# Designing a minibinder for a catechol 2,3-dioxygenase-like enzyme

The target is a bacterial catechol 2,3-dioxygenase-like enzyme of the lactoylglutathione lyase family.

Target sequence: MIDHIGLTVADYARSRDFYARALEPLGYRMVMEVTLEETGGHYQGAGFGDRKPYFWIGSGGDGKAPTTPMHVAFVAQRRAAVDAFHAAALAAGARDNGAPGLRPEYHADYYGAFVIDPDGHNIEAVCHLPEDASR

Starting binder sequence: GHHLSSSEELFDEVEKAIKDYIKKKKGEKLSAEEIKKEAKKLLAKIKSKFMYLFLLALFLREAVKNGIITKKEAQEIFAELSKYGEKLSQ

Backbone model:
Amino acid sequence: MIDHIGLTVADYARSRDFYARALEPLGYRMVMEVTLEETGGHYQGAGFGDRKPYFWIGSGGDGKAPTTPMHVAFVAQRRAAVDAFHAAALAAGARDNGAPGLRPEYHADYYGAFVIDPDGHNIEAVCHLPEDASR
Amino acid sequence: GHHLSSSEELFDEVEKAIKDYIKKKKGEKLSAEEIKKEAKKLLAKIKSKFMYLFLLALFLREAVKNGIITKKEAQEIFAELSKYGEKLSQ
């Protein structure tokens, strides 16, 4: 199990707003924010999770390059959450990279959706449960 | 306890230690040196850059809220201690 992931982002405000919207249907919220004001201009960041941050973004004052585009998949508890993730991400400005649907080439119940985030990352939500496993 | 990640346990432990320290020192003005010493102690086991920077910011924010240091002191302490955190892996 991955414990956490952190990304350095190019445009913090854009990425913060994007992930707040896109991850909300998956049960993630911004659970912590660090502002430029409180750090005296040296750092800003946000942590997203259910109770604790598992997915972190940040932008330092040191001119560090953004994280090179990568693939991150979030587990969804229901297929409806995958649908809602995709819709929310597109409404927040993501580029479509795969509409919600079955991917039987992976396994019979694999239900996933893909978007491209502001920094070019391939962000996926996936539900592994059969359609009837809403509990 | 349920099946929780080790990050959750470490984050909880440090967050609780922060809250306990702040509760004990509430309303007591402390020197920047004492706060830096305590921050280094609280964060000593953190190896993740993001976790270090966020928990450092949490500690300093709580210290400001509870009258222990000023916002300006917190900014200066963050500037100094974040240099160590930038050496940590992401």

All structures here are computed, and every effect reflects a model's assessment of the interface, not a measurement.

## 1. How does p.Gln90Asn compare with the starting binder?

Gln90, the binder's last residue, grazes the target's Thr8 and Thr67. Predicted binding is unchanged, so the starting binder remains the running best. Asparagine brushes the same residues and target Gly6, and shortening so peripheral an amide probably matters little.

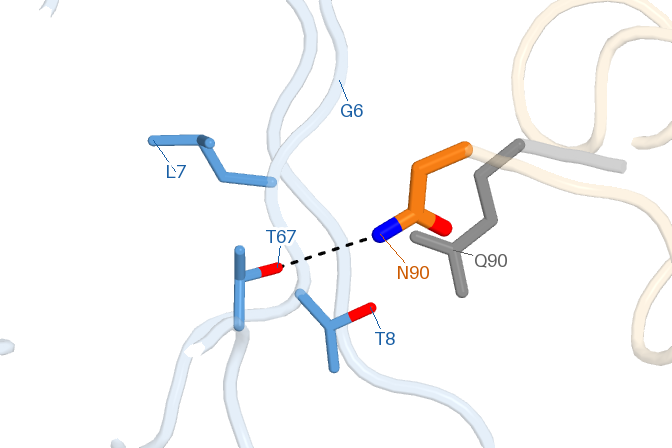
Position 90 with p.Gln90Asn near target Gly6, Thr8 and Thr67, with the old side chain gray, the new one orange and target residues blue. The close-ups each come from a single predicted structure, whose polar contacts are dashed; the description keeps to bonds found in a majority of the models.

## 2. What does p.Glu8Asp + p.Phe50His do?

The binder's Glu8, in helix 1, rests against target Lys52; its Phe50, in helix 3, covers target Gly6, Leu7, Trp56 and Ile57. Computed binding holds level, and neither substitution is kept. Asp8 adds a salt bridge to target Arg51. His50 occupies much the same site and hydrogen-bonds to target Leu7, Thr8 and Tyr43, perhaps trading hydrophobic burial for polar contacts.

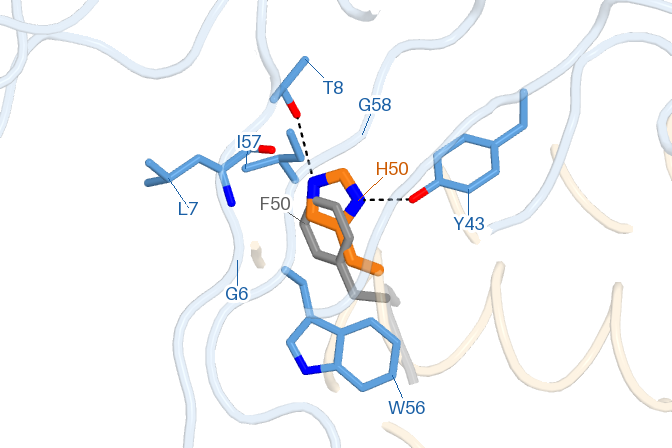
The p.Phe50His substitution among target Gly6, Leu7, Thr8, Tyr43 and Trp56.

## 3. What follows from p.Ser7Arg?

Ser7, in binder helix 1, hydrogen-bonds to the target's Asp3 and His4. The candidate shows no predicted gain or loss and is set aside. Arginine finds no lasting partner, which suggests that the serine's bonds are dispensable here.

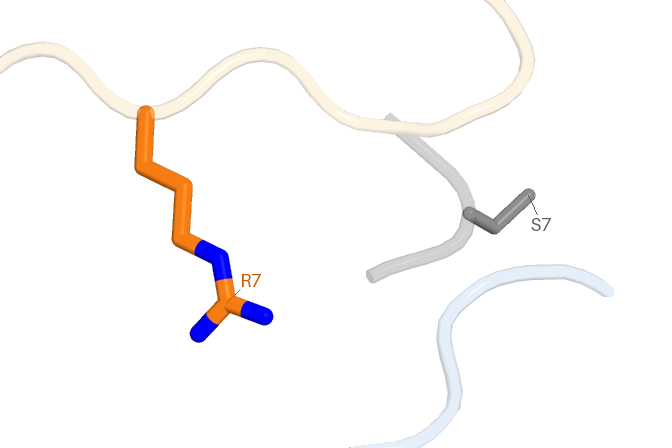
The p.Ser7Arg substitution, with the old binder laid onto the new pose and no target residue close enough to draw.

## 4. How does p.Ala79Tyr fare?

Ala79, in binder helix 4, lies against the target's His42. Predicted binding stays about the same, and alanine remains. Tyrosine meets the same histidine, so its extra bulk apparently adds nothing useful.

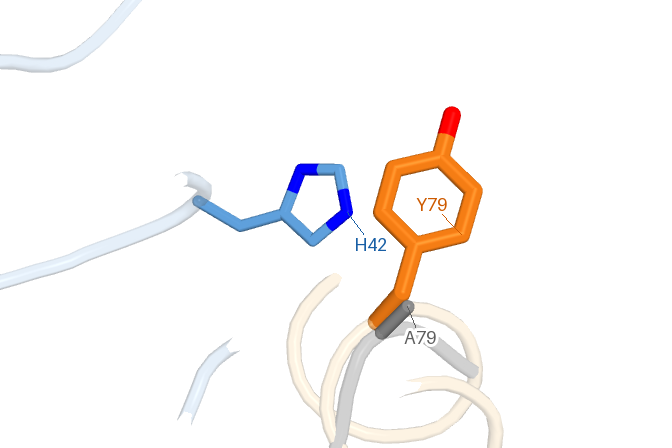
The p.Ala79Tyr substitution beside target His42.

## 5. What about p.Ala79Gly?

This removes the binder methyl group that touches target His42. The substitution is computed to be favorable and enters the running best. Glycine only skims His42, while the binder's neighboring Phe78 now reaches it. Extra room may help the ring settle, although that contact also appears in candidates 2 and 3 without a gain.

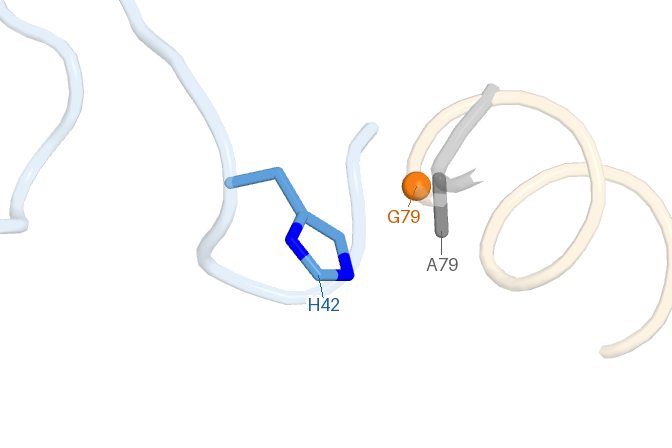
The p.Ala79Gly substitution beside target His42.

## 6. What comes of p.Glu8Ala + p.Phe11Gln + p.Phe54His + p.Glu86Gln?

In the running best, Glu8 hydrogen-bonds to target Tyr54, and Phe11 touches target Lys52 and Trp56. The binder's Phe54, in helix 3, lies across target Met32, Val34, Tyr43 and Trp56, while its Glu86, in helix 4, sits near target Asp62.

Computed binding goes up, and all four substitutions are carried forward. Ala8 and Gln11 both contact target Lys52. His54 preserves the ring's contacts and adds a hydrogen bond to target Tyr43, and Gln86 meets Asp62 without charge repulsion. Either of the last two could explain the gain, but neither is tested alone.

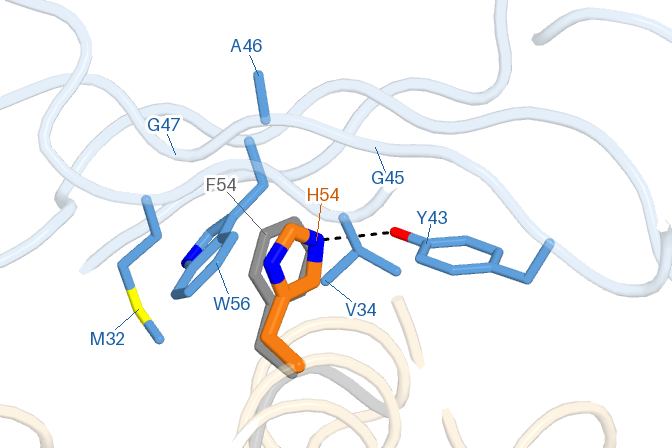
The p.Phe54His substitution among target Met32, Val34, Tyr43 and Trp56.

## 7. What is the effect of p.Phe50Met + p.Phe78Ala?

The binder's Phe50 spans the target's strands around Leu7 and Trp56, and its Phe78 nestles against target Thr39, His42 and Tyr43. The result is a large predicted loss, and both phenylalanines stay. Met50 retains only target Trp56, and Ala78 only Thr39. Neither seems able to replace a broad ring, though their shares of the loss are unknown.

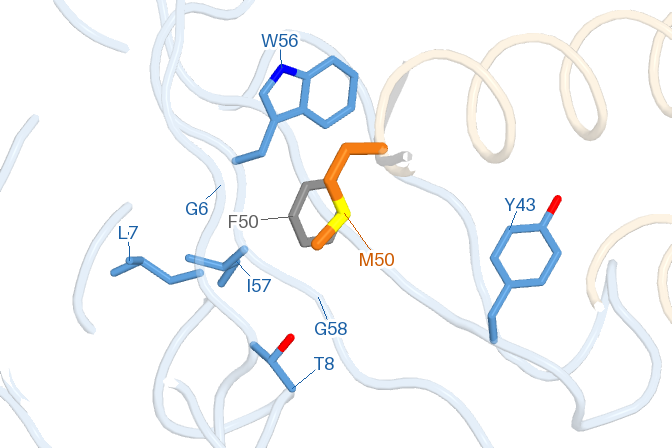
The p.Phe50Met substitution near target Gly6, Leu7, Tyr43 and Trp56.

## 8. How does p.Lys40Arg + p.Met51Leu perform?

Lys40, in binder helix 2, lies outside the interface, and Met51, in helix 3, grazes target Trp56. The pair is computed to be neutral and is not kept. Arg40 also stays clear of the target, while Leu51 fits more closely against Trp56. Both preserve the original chemistry, which may explain the tolerance.

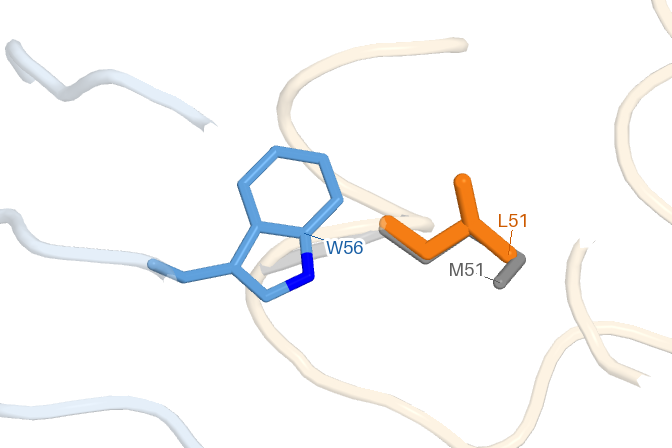
The p.Met51Leu substitution beside target Trp56.

## 9. What happens with p.Glu15Ile + p.Phe78Val?

Glu15, in binder helix 1, forms a salt bridge with target Lys52; binder Phe78 contacts target Thr39, His42 and Tyr43. Predicted binding is much weaker, and the candidate is dropped. Ile15 leaves the interface, other helix 1 contacts with target Arg51 and Lys52 vanish, and Val78 reaches only Thr39. Losing the charge pair, the ring or both is the likely cause.

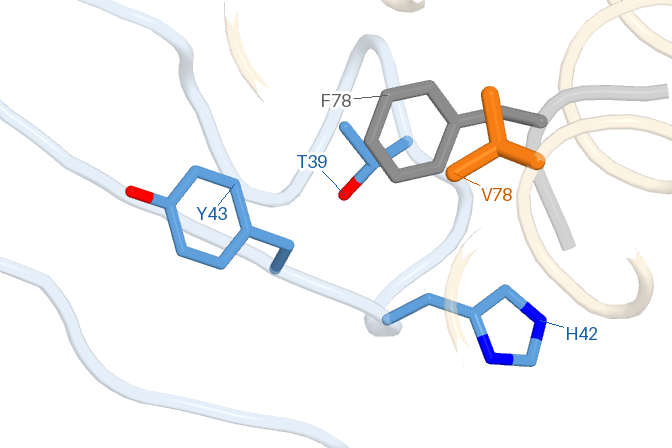
The p.Phe78Val substitution near target Thr39, His42 and Tyr43.

## 10. Where does p.Gln11Phe + p.His54Phe lead?

Both substitutions restore starting residues. Binder Gln11 touches target Lys52, and binder His54 hydrogen-bonds to target Tyr43. Computed binding goes down, so both polar residues stay. Phe11 contacts target Trp56 instead, and Phe54 keeps most of the histidine's contacts but cannot form its hydrogen bond. At least one of these positions probably contributes to the gain in candidate 6.

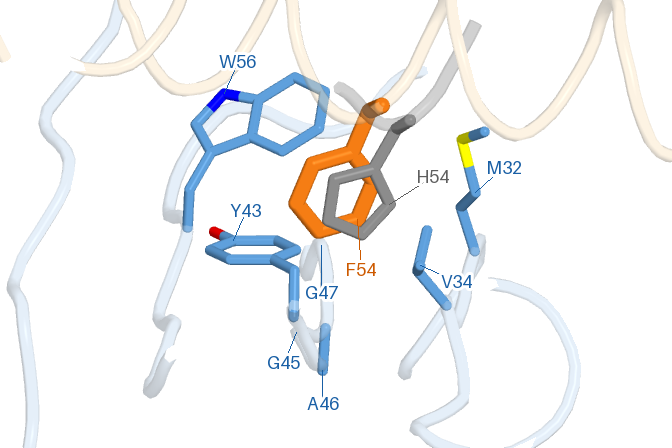
The p.His54Phe substitution among target Met32, Val34, Tyr43 and Trp56.

## 11. What does p.Leu42Met bring?

Leu42, in binder helix 2, has no persistent partner on the target. Predicted binding is essentially unchanged, and leucine remains. Methionine also stays away from the target, so this hydrophobic exchange presumably leaves the interface undisturbed.

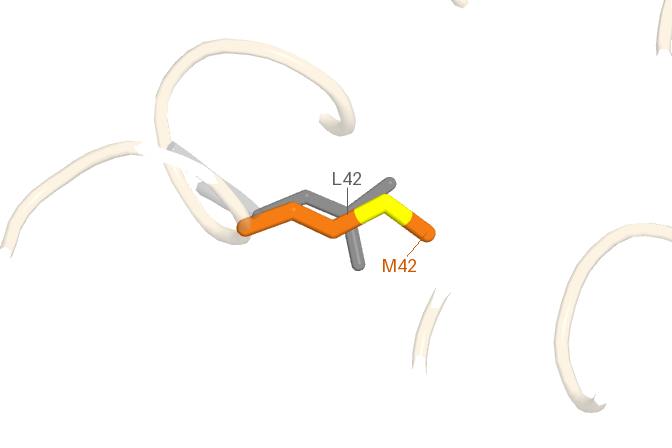
The p.Leu42Met substitution, with no target residue close enough to draw.

## 12. How does p.Gln75Ser + p.Gly79Tyr turn out?

In binder helix 4, Gln75 hydrogen-bonds to the backbone of target Glu37 and leans on Thr39 and Gly40, while Gly79 skims target His42. This candidate is expected to be a weaker binder and is discarded. Ser75 appears too short to make the bond, and Tyr79 takes over the His42 contact from binder Phe78. Since tyrosine matches alanine at 79 and glycine outperforms alanine, both substitutions may contribute.

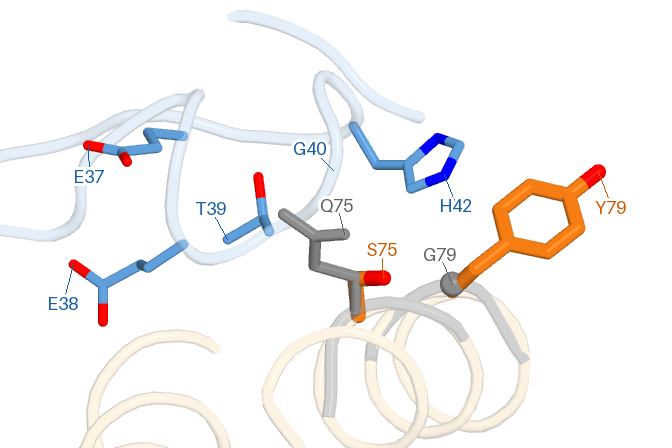
The p.Gln75Ser + p.Gly79Tyr substitutions near target Glu37, Thr39, Gly40 and His42.

## 13. What results from p.Phe50Gln + p.His54Arg?

These helix 3 rings of the binder both contact target Tyr43 and Trp56. The pair is computed to be strongly unfavorable, and the running best stands. Gln50 hydrogen-bonds to both target residues but loses Leu7, Ile57 and Gly58. Arg54 gives up target Val34, Tyr43, Gly45 and Ala46. Flexible polar chains probably cover these strands less well than flat rings.

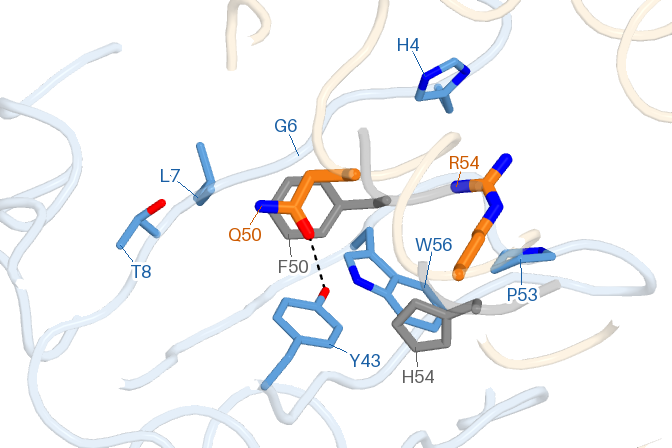
The p.Phe50Gln + p.His54Arg substitutions near target Gly6, Tyr43, Pro53 and Trp56.

## 14. What does p.Ser7Lys + p.Ala8Tyr + p.Ser48Leu + p.Gln75Arg do?

The binder's Ser7 hydrogen-bonds to target Asp3, its Ala8 touches target Lys52, its loop residue Ser48 grazes target His4, and its Gln75 holds the target's Glu37 backbone. Computed binding falls sharply, and nothing is kept.

Lys7 and Tyr8 both disengage, Leu48 presses against His4, and Arg75 preserves the glutamine's contacts. Binder Lys71 also loses its salt bridge to Glu37. Weakened attachment at both helices 1 and 4 may be responsible, though arginine at 7 is tolerated in candidate 3.

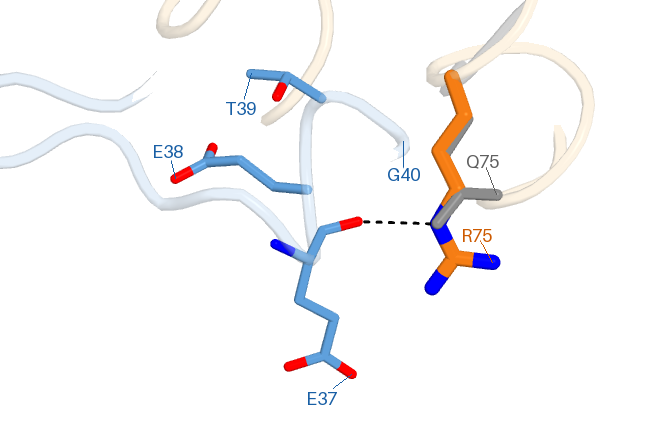
The p.Gln75Arg substitution near target Glu37, Glu38, Thr39 and Gly40.

## 15. How does p.Leu10Ile + p.Leu55Tyr fare?

Leu10, in binder helix 1, does not engage the target, and Leu55, in helix 3, only brushes target Met32. Predicted binding is stronger, and both substitutions join the running best. Tyr55 lies against Met32, binder Met51 closes on target Trp56, and binder Gln11 hydrogen-bonds to the backbone of target Pro53. An aromatic ring suits methionine's polarizable side chain, but Ile10, still outside the interface, could help indirectly.

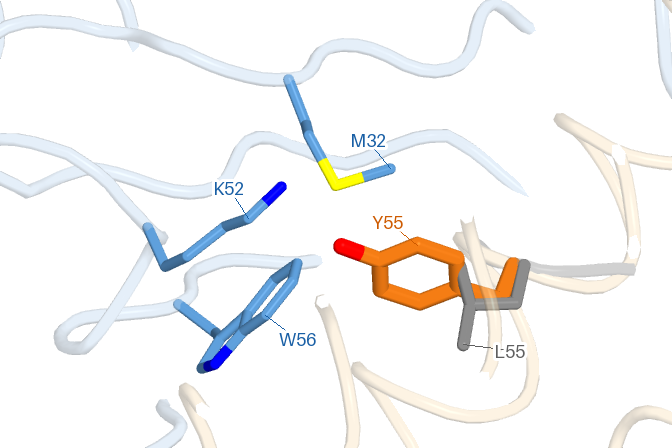
The p.Leu55Tyr substitution near target Met32, Lys52 and Trp56.

## 16. What follows from p.Ser7Ala + p.Phe50Tyr + p.Tyr55Ser + p.Phe78Asn?

Binder Ser7 bonds to target Asp3, while the binder's rings at 50, 55 and 78 cover the target's Trp56, Met32 and His42, respectively, among other residues. A large predicted loss follows, and the candidate is rejected.

Ala7 keeps its backbone bond, Tyr50 bonds to target Thr8 but leaves Tyr43, and Ser55 loses Met32. Asn78 bonds to target Glu38 and Tyr43 but leaves His42, and binder His54 loses Tyr43 too. The new hydrogen bonds apparently cannot replace the lost ring contacts.

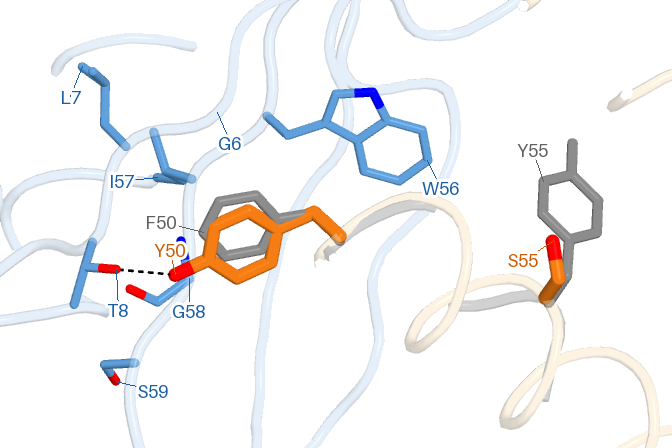
The p.Phe50Tyr + p.Tyr55Ser substitutions, with target Gly6, Leu7, Thr8 and Trp56.

## 17. What is the effect of p.Ala8Asn + p.Arg61His?

Binder Ala8 touches target Lys52. Arg61, in binder helix 3, forms a salt bridge with target Glu38 and a hydrogen bond to the Glu33 backbone. Predicted binding is weaker, so neither substitution is adopted. Asn8 still meets Lys52, but the shorter, largely uncharged His61 merely grazes Glu38, making it the likelier cause.

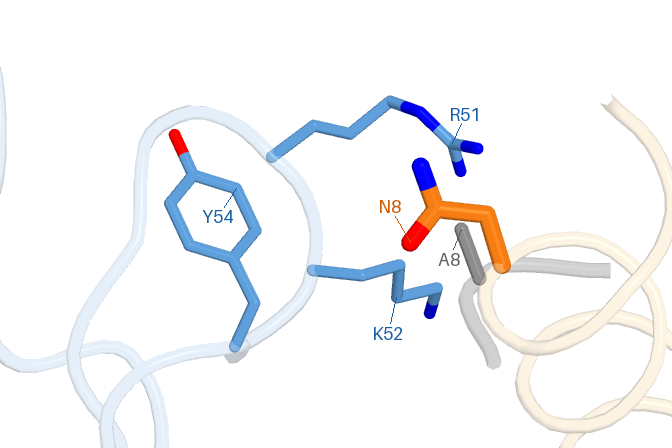
The p.Ala8Asn substitution near target Arg51, Lys52 and Tyr54.

## 18. What comes of p.Ala8Met + p.Ser48Leu + p.Leu58Tyr + p.Phe78Trp?

Binder Ala8 touches target Lys52, and binder Ser48 brushes target His4. Leu58, in binder helix 3, has no lasting partner, while Phe78 meets target Thr39, His42 and Tyr43. The combination is computed to be unfavorable and is dropped.

Met8 adds target Tyr54, Leu48 contacts His4, and Tyr58 skims target Met32. However, Trp78 loses His42, and binder Gln75 slips off target Thr39 and Gly40. The larger ring may fit this loop poorly.

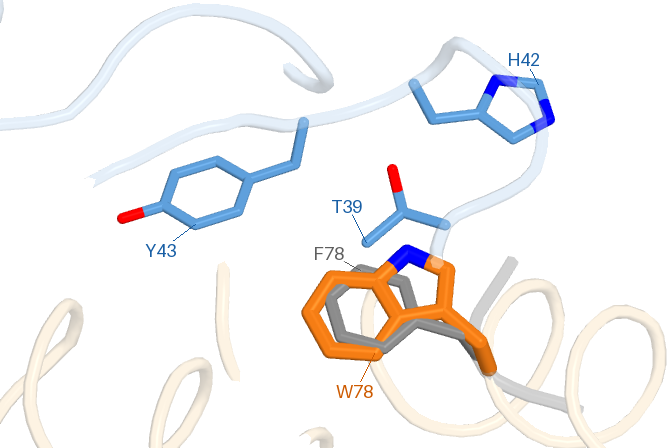
The p.Phe78Trp substitution near target Thr39, His42 and Tyr43.

## 19. What happens with p.Met51Trp + p.Phe78Trp + p.Gly79Ser + p.Gln86Arg?

The binder's Met51 rests on target Trp56, its Phe78 and Gly79 adjoin target His42, and its Gln86 touches target Asp62. This candidate is expected to be a much weaker binder and is not kept. Its placement on the target is too uncertain for contacts to explain the result. Crowding is plausible, since every substitution adds bulk.

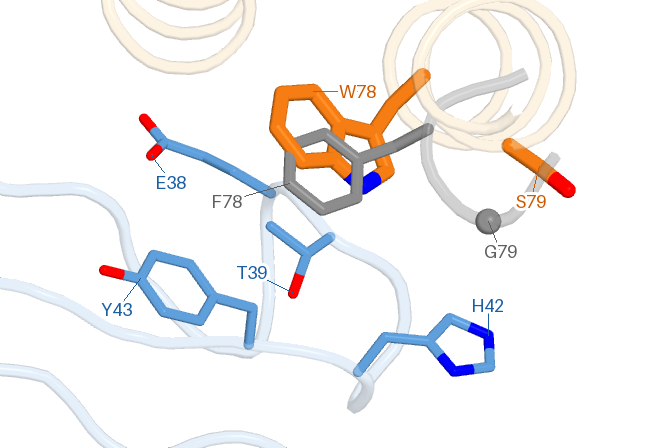
The p.Phe78Trp + p.Gly79Ser substitutions near target Glu38, Thr39, His42 and Tyr43.

## Which design comes out best?

Candidate 15 does, carrying p.Glu8Ala + p.Leu10Ile + p.Phe11Gln + p.Phe54His + p.Leu55Tyr + p.Ala79Gly + p.Glu86Gln. Its interface is modelled confidently, and its predicted binding is much stronger than the starting binder's.

Final binder sequence: GHHLSSSAEIQDEVEKAIKDYIKKKKGEKLSAEEIKKEAKKLLAKIKSKFMYLHYLALFLREAVKNGIITKKEAQEIFGELSKYGQKLSQ

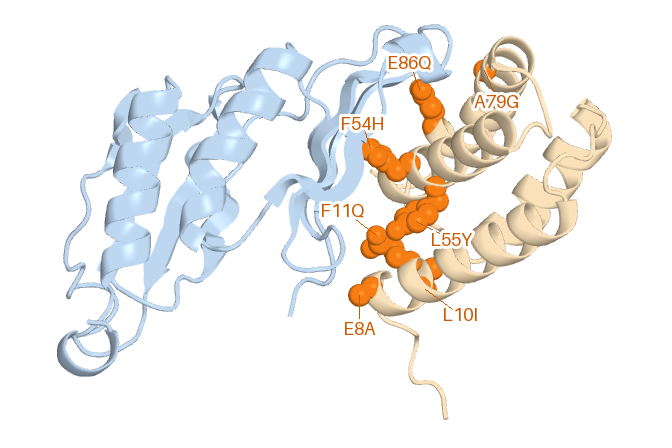
The final complex, with the target pale blue, the binder pale orange and side chains that differ from the start as orange spheres.

## What does this target want from a binder?

The predictions favor rings on binder helix 3: phenylalanine at 50 over target Leu7 and Trp56 (histidine appears tolerated), histidine at 54 bonding to target Tyr43, and tyrosine at 55 against target Met32. On helix 4, they favor phenylalanine at 78 with glycine at 79 beside target His42, a long hydrogen-bond donor at 75, and neutral glutamine at 86 near target Asp62.

Around this core, the favored design pairs binder Asp12 and Glu15 with the target's Arg51 and Lys52 loop, which binder Ala8 and Gln11 also touch. Binder Arg61 and Lys71 meet target Glu38 and Glu37.

The predictions argue against non-aromatic residues at binder position 50, anything smaller or larger than phenylalanine at 78, and removing the salt bridges at 15 or 61. These cautions come from combined substitutions, so each position's individual share remains uncertain.